# Mutating a minibinder against a DUF3291 domain-containing protein

The target is a DUF3291 domain-containing protein from a Verrucomicrobiota bacterium.

Target sequence: MSRPSEFYLAQVNVALAAARFDSPVMASMVSRIAEINALAERSPGFVWRFHNPPGFDWLAPFAGYFGAFEPERIFFNMSVWENVEDLRRYVFETAHVELLRGKEAWMLPALRPHLALWWIPGTRLPTVEESRQRLAFLARRGPTREAFSFAKPFPPPVDVTSIPDARQA

Starting binder sequence: DKDKVYMEFENEKGDILNITYNVKKNSLTAKSKKGTKYYTAEILDKLSDDPGDALLKIVKDFFSQ

Predicted structure:
Amino acid sequence: MSRPSEFYLAQVNVALAAARFDSPVMASMVSRIAEINALAERSPGFVWRFHNPPGFDWLAPFAGYFGAFEPERIFFNMSVWENVEDLRRYVFETAHVELLRGKEAWMLPALRPHLALWWIPGTRLPTVEESRQRLAFLARRGPTREAFSFAKPFPPPVDVTSIPDARQA
Amino acid sequence: DKDKVYMEFENEKGDILNITYNVKKNSLTAKSKKGTKYYTAEILDKLSDDPGDALLKIVKDFFSQ
Repeated sequence: MSRPSEFYLAQVNVALAAARFDSPVMASMVSRIAEINALAERSPGFVWRFHNPPGFDWLAPFAGYFGAFEPERIFFNMSVWENVEDLRRYVFETAHVELLRGKEAWMLPALRPHLALWWIPGTRLPTVEESRQRLAFLARRGPTREAFSFAKPFPPPVDVTSIPDARQA
Repeated sequence: DKDKVYMEFENEKGDILNITYNVKKNSLTAKSKKGTKYYTAEILDKLSDDPGDALLKIVKDFFSQ
């Protein structure tokens, strides 16, 4: 029997926070990010998430993305999932919890993340640079096989190297 | 049920909204004492590209009436 998929769903979300992350006004939101990430790691279909390194050098691909480069205000979250359905379930579960807490402010347009989805081979992980390129594809071209949204998902690519040899059939 | 997400909301007046999200169908049922409203996958996707934002719009619509 063939395995379910040789491609996994990558997602990125980035946002410009109203203030620097080390400011007192952001402390509550920063702690909620940790809880949201922990929920992802326990969710069905979760494969992997990017762990933000210390410092800000790793955010260089996003220089100019929000205008002036203020990396201390950039939310960056990237993860890999088995399929769109599992990721969508996690997003609904996260939104439900945040709405119960009355934290609608993080969902306001000013804090709303820029989001892109794309398929990645199971042999590698996505990079920060790749995520920047996928966001640019989506913004320029709208949803395509190269980068898409929840509202217009695309199926995973066919891996031609996995097609059985017809001479053996 | 792993194929469904159950969500309950209450406003300051005590009005209750129960939402059931069907993971496989990407559809949603919103129930209250005033009735039931069904959101197909097409309707949800037209509300927002972000499922969380779509949920927020549904909750606000129900409690703004």

Every structure here is predicted, and every statement about binding is computed from those models rather than measured.

## Lys2Glu and Asp53Phe

In the starting binder, our first lead, Lys2 makes a backbone hydrogen bond to target Arg89, and Asp53 forms a salt bridge with target Arg112. With both mutated, predicted affinity decreases. Glu2 has no lasting contact, while Phe53 lies against target Pro109 and Arg112 but cannot pair charges. Either lost polar interaction could be responsible.

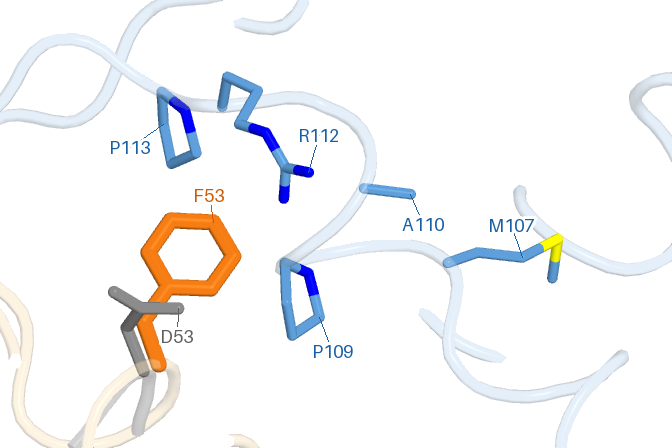
Asp53Phe near target Pro109 and Arg112, with the old side chain gray, the new one orange and target residues blue. Dashes in these pictures mark polar contacts in a single prediction; the text goes by what most predictions agree on, which may be fewer bonds.

## Val5Ala and Leu55Tyr

Binder Val5 rests against target Arg89, and Leu55, in the binder's second helix, meets target Phe92, Ala95 and Leu99. Computed binding goes down. Ala5 hardly reaches Arg89. Tyr55 keeps the leucine's partners and hydrogen-bonds to target His96, but the binder shifts, perhaps to accommodate the ring. An added hydrogen bond does not guarantee a better interface.

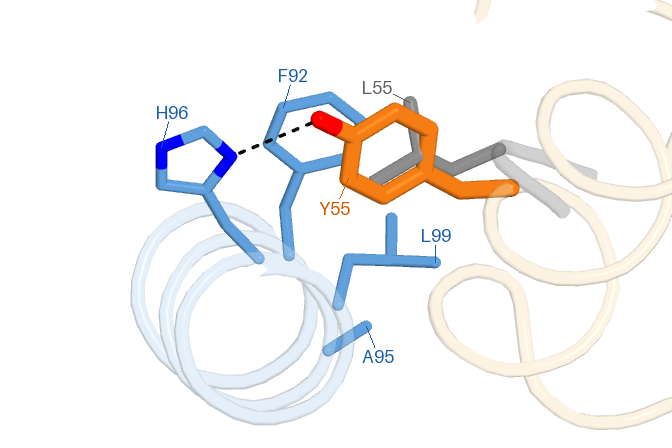
Leu55Tyr with target Phe92, Ala95, His96 and Leu99.

## Glu8Lys and Asp45Tyr

Binder Glu8 grazes target His96 and Leu100, while Asp45, in the first helix, contacts target Ala151. This variant ranks worse. Both new residues keep the same partners, and binder Val59 even gains contact with target Leu99, so the contacts do not explain the decline.

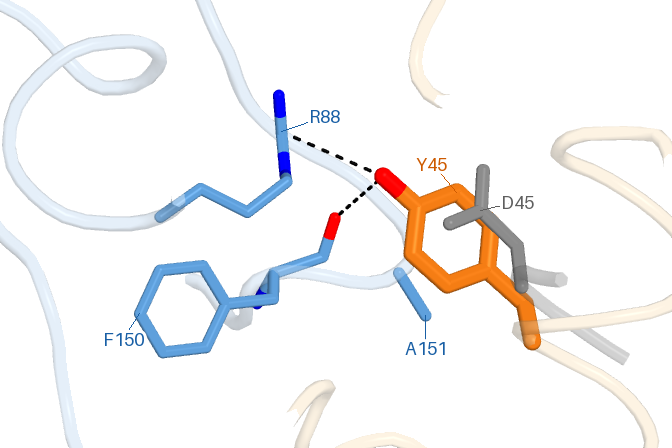
Asp45Tyr with target Arg88, Phe150 and Ala151.

## Lys2Arg and Asp50Glu

These mutations preserve charge at two binder loop positions: Lys2, bonded through its backbone to target Arg89, and Asp50, which brushes target Val91. Predicted affinity is about the same. Arg2 only skims Arg89, and Glu50 lightly touches target Pro113 and Leu115. The hydrogen bond at position 2 therefore seems dispensable, and the starting design remains the current lead.

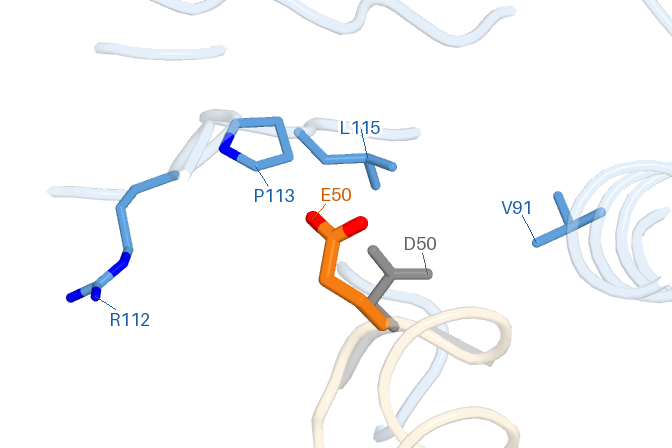
Asp50Glu with target Val91, Arg112, Pro113 and Leu115.

## Asp3Val and Ser48Phe

Binder loop residues Asp3 and Ser48 have only glancing contact with target Arg89 and Arg112, respectively. Making both hydrophobic is computed to be unfavorable. Neither replacement settles against the target, so they probably add exposed nonpolar surface with nothing to bury it.

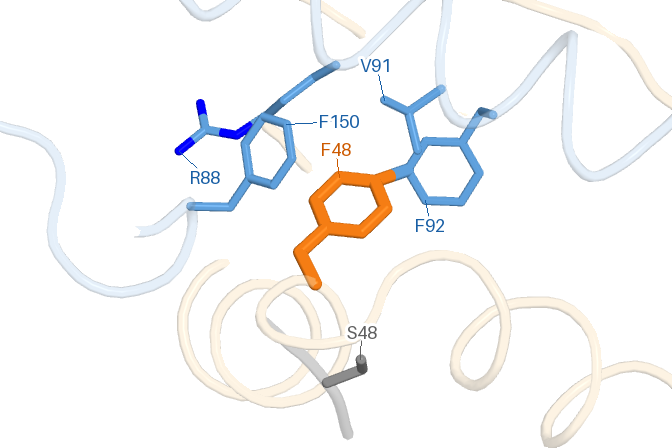
Ser48Phe, with the old binder overlaid on the new pose, and target Arg88, Val91, Phe92 and Phe150.

## Val23Met and Lys60Asp

Binder Val23 sits in a loop against target Glu85 and Arg89, whereas Lys60 has no consistent partner. Predicted affinity is lower. Met23 adds contact and a backbone hydrogen bond with target Arg88, and binder Asp50 gains a hydrogen bond to target Asn13, but binder Val5 loses Arg89. That loss or the charge reversal at position 60, still out of contact, may outweigh the gains.

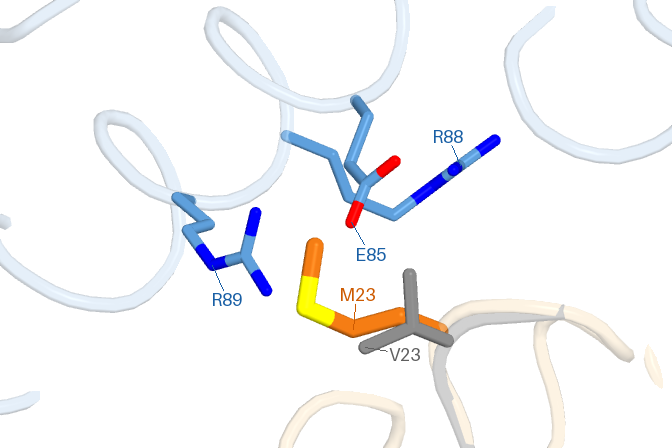
Val23Met, with the old binder superposed on the new pose, beside target Glu85, Arg88 and Arg89.

## Val23Ala and Leu28Ala

This variant trims binder Val23, next to target Glu85 and Arg89, and Leu28, a strand residue that just reaches target Phe92. Computed binding goes down sharply, and the binder can no longer be placed reliably. Alanine may be too small at position 23, although losing Leu28 could also weaken the binder's own fold.

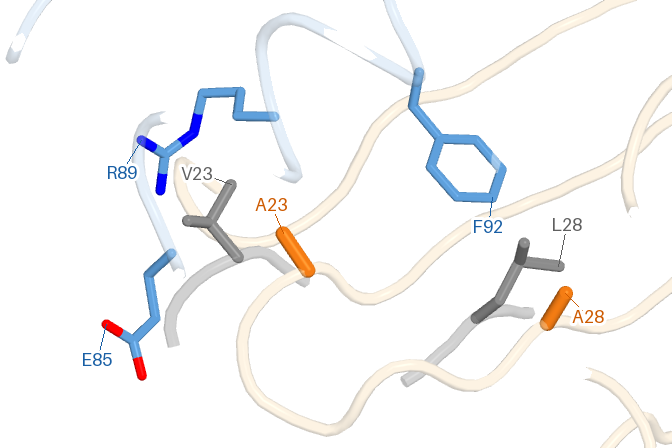
Val23Ala and Leu28Ala with target Glu85, Arg89 and Phe92.

## Gly52Ser and Leu56Gly

Both positions lie in the binder's second helix. Gly52 brushes target Val91, Ala95 and Met107, and Leu56 presses against target Leu99 and Met107. Predicted affinity increases, and this variant becomes the current lead.

Ser52 and Gly56 touch the target only lightly, while binder Asp50 gains contact with target Leu115. Removing the leucine may let the helix settle more comfortably, but the serine's contribution cannot be separated out.

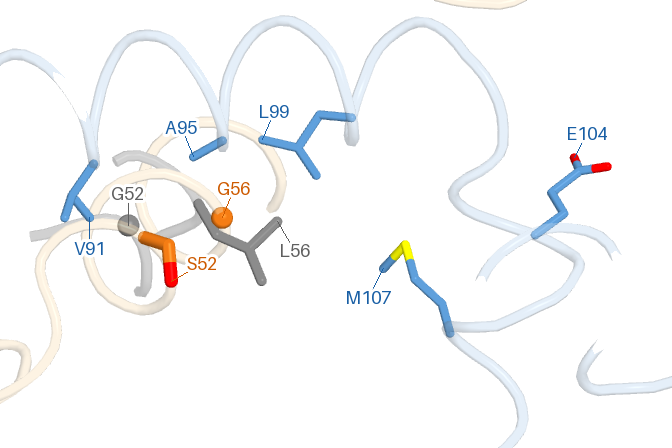
Leu56Gly and Gly52Ser with target Val91, Ala95, Leu99, Glu104 and Met107.

## Val23Ile and Ile43Asp

Binder Val23 contacts target Glu85 and Arg89, while Ile43, in the first helix, has no regular contact with the target. Predicted affinity is much higher, and the current lead now carries these mutations along with Ser52 and Gly56.

Ile23 keeps the valine's partners and makes a backbone hydrogen bond to target Arg88. Nearby, binder Val5 gains target Phe92, Tyr21 gains Arg88, and Lys24 gains Glu85. The extra carbon may seat this whole region better against the target helix. Asp43 stays out of contact, though it could help indirectly.

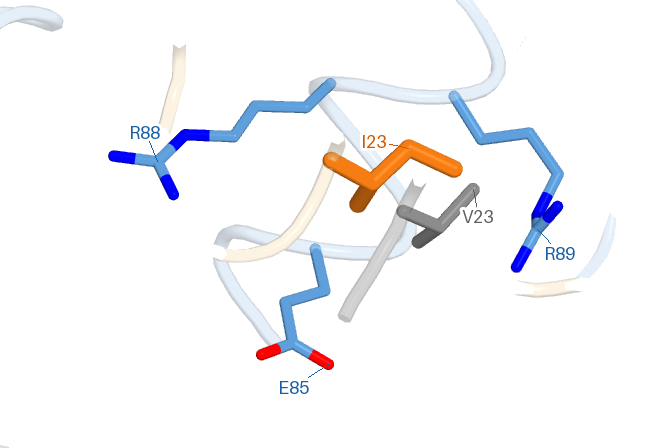
Val23Ile with target Glu85, Arg88 and Arg89.

## Tyr6Lys and Glu8Lys

In the binder's first strand, Tyr6 and Glu8 both graze target His96, and Glu8 also skims Leu100. Computed binding is essentially unchanged, so neither lysine is kept. Lys8 makes a backbone hydrogen bond to His96, and Lys6 remains marginal. These side chains seem to matter little to the interface, which hints that Asp45Tyr caused the earlier decline with Glu8Lys, although the lead has since changed.

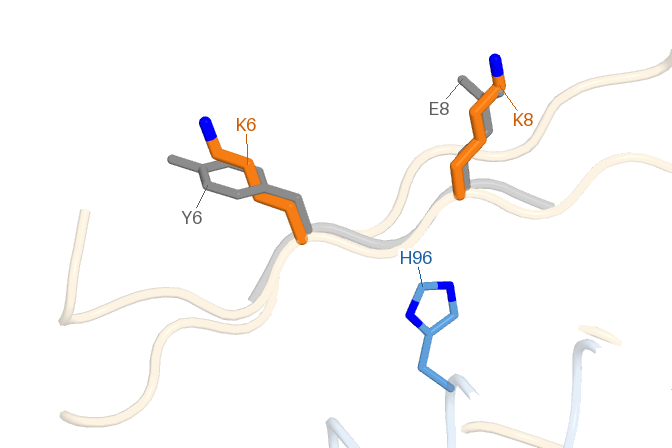
Glu8Lys and Tyr6Lys beside target His96.

## Ile23Val and Pro51Gly

Binder Ile23 engages target Glu85, Arg88 and Arg89. Pro51, at the start of the second helix, nestles against target Val91, Phe92 and Phe150. The variant ranks far worse, with no dependable bound arrangement. Glycine removes both the proline's nonpolar ring and its rigidity, which is plausibly costly, but the return to valine may share the blame.

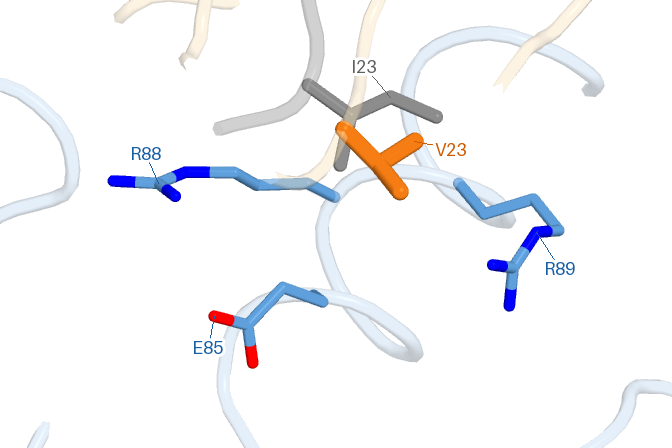
Ile23Val with target Glu85, Arg88 and Arg89.

## Ile23Ala and Val59Leu

Here binder Ile23, against target Glu85, Arg88 and Arg89, shrinks, while Val59, against target Trp106, grows. Predicted affinity decreases steeply, and the model leaves the binder's position uncertain. Both variants with Ala23 behave this way, suggesting that the position needs bulk, though leucine might also crowd Trp106.

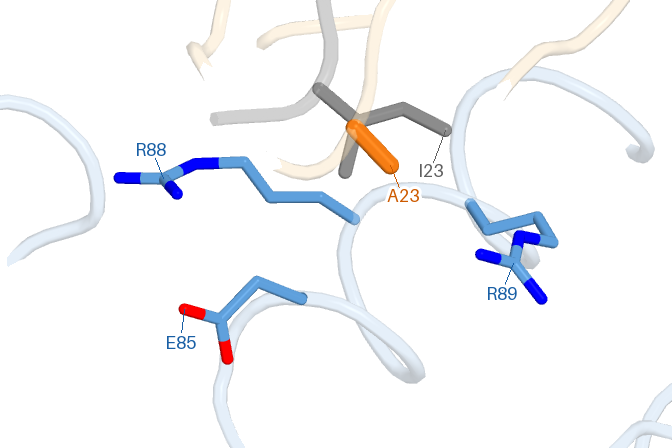
Ile23Ala with target Glu85, Arg88 and Arg89.

## Ser52Arg and Phe63Ser

Binder Ser52 lightly touches target Val91 and Ala95, and Phe63 just reaches target Trp106. Predicted affinity holds roughly level, and the current lead stays. Arg52 lies more fully against Val91 and Ala95 and hydrogen-bonds to target Thr94, while Ser63 has no lasting contact. A gain and a loss may cancel, or neither position may matter much.

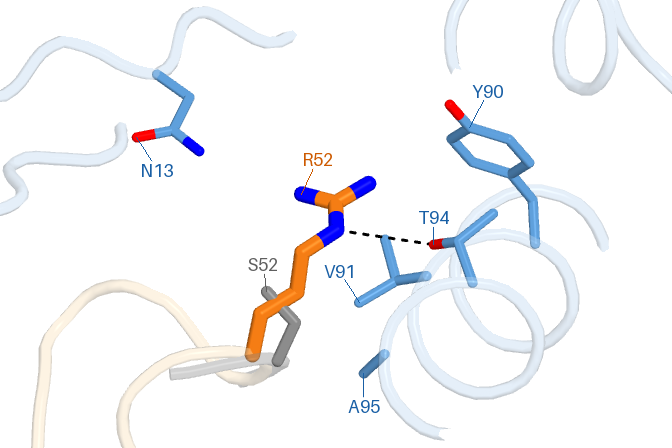
Ser52Arg with target Asn13, Tyr90, Val91, Thr94 and Ala95.

## Asn26Gln and Pro51Glu

Binder Asn26, in the third strand, rests against target Arg88, and Pro51 meets target Val91, Phe92 and Phe150. The pair of mutations is computed to be strongly unfavorable, and no trustworthy pose emerges. A charged glutamate probably suits the proline's hydrophobic site poorly, although the longer glutamine could also interfere.

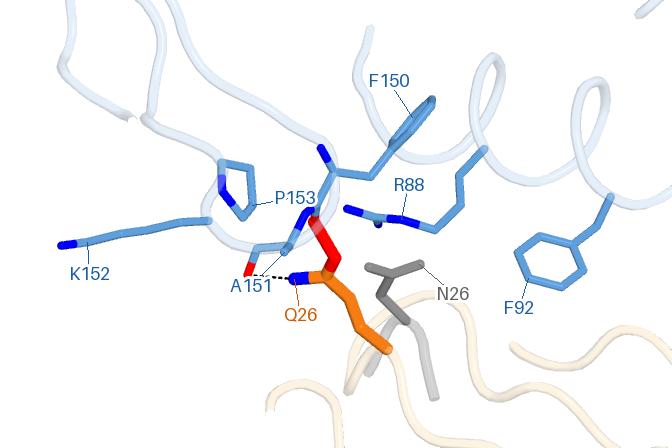
Asn26Gln with target Arg88, Phe92, Phe150 and neighboring loop residues.

## Asn26Lys and Gly56Val

Binder Asn26 contacts target Arg88, while Gly56 only skims target Leu99. Computed binding goes down a long way, again without a reliable placement. Lysine would bring positive charge close to Arg88, and valine would add branched bulk to the helix face near Leu99. Either could disrupt the fit.

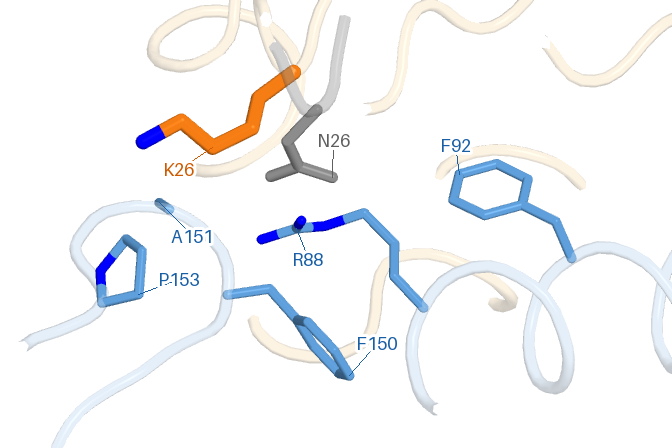
Asn26Lys with target Arg88, Phe92, Phe150, Ala151 and Pro153.

## Asn26Val and Leu55Ile

Binder Asn26 lies against target Arg88, and Leu55 spans target Phe92, Ala95 and Leu99. Predicted affinity is far lower. Val26 still contacts Arg88, but Ile55 no longer reaches Leu99. Despite some new contacts elsewhere, binder Lys24 loses its backbone hydrogen bond to Arg88, and Val5 loses target Glu93. Isoleucine branches nearer the backbone than leucine and may fit less well, while valine lacks the asparagine's polar amide.

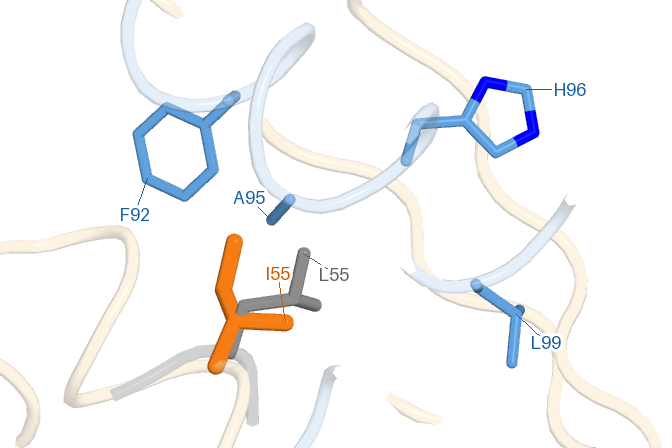
Leu55Ile with target Phe92, Ala95, His96 and Leu99.

## Ile23Val and Gly56Leu

These mutations restore the starting residues at binder Ile23, which engages target Glu85, Arg88 and Arg89, and Gly56, close to target Leu99. The variant ranks much worse. Binder positions 23 and 24 both lose their backbone hydrogen bonds to Arg88, Lys24 loses Glu85, and Val5 loses target Phe92. Leu56 merely brushes target Leu99 and Leu108. Ser52 and Asp43 are still present, so the lead's advantage appears to depend on Ile23, Gly56 or both.

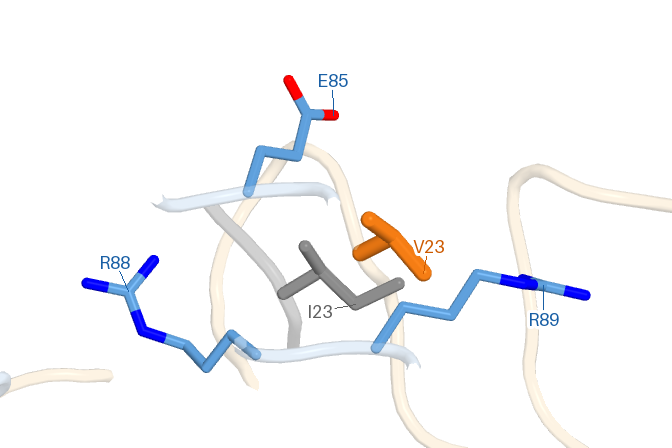
Ile23Val beside target Glu85, Arg88 and Arg89.

## The final design

The best design carries Val23Ile, Ile43Asp, Gly52Ser and Leu56Gly. Its predicted affinity is far higher than that of the starting binder, and its interface is modelled with confidence.

Final binder sequence: DKDKVYMEFENEKGDILNITYNIKKNSLTAKSKKGTKYYTAEDLDKLSDDPSDALGKIVKDFFSQ

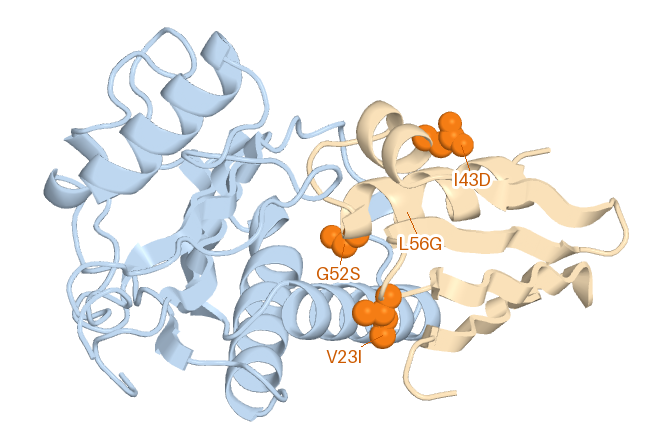
The final complex, with the target pale blue, the binder pale orange and side chains that differ from the start shown as orange spheres.

## What this target wants from a binder

The predictions favor a close fit along the helical target surface from Glu85 to Leu100. Because mutations always come in pairs, the preferences at single positions are inferences.

At target Glu85, Arg88 and Arg89, the favored arrangement is isoleucine at binder position 23, with the backbones of residues 23 and 24 hydrogen-bonded to Arg88. Binder Tyr21 and Asn26 also flank that arginine, and every variant replacing the small, polar Asn26 ranks far worse.

Further along, the target favors nonpolar side chains of the right shape. Binder Pro51 meets Val91, Phe92 and Phe150, and Leu55 covers Phe92, Ala95 and Leu99. From the first strand, binder Val5 rests on Arg89, Phe92 and Glu93, while Met7 and Phe9 lie against His96. Binder Val59 and Lys60 contact target Trp106, and Asp50 hydrogen-bonds to target Asn13. Glycine is favored at binder position 56, whereas positions 6, 8, 52 and 63 appear tolerant.

The predictions argue against shrinking binder position 23, replacing Asn26, Pro51 or Leu55, restoring bulk at 56, and putting hydrophobic residues on loops where they find no partner on the target.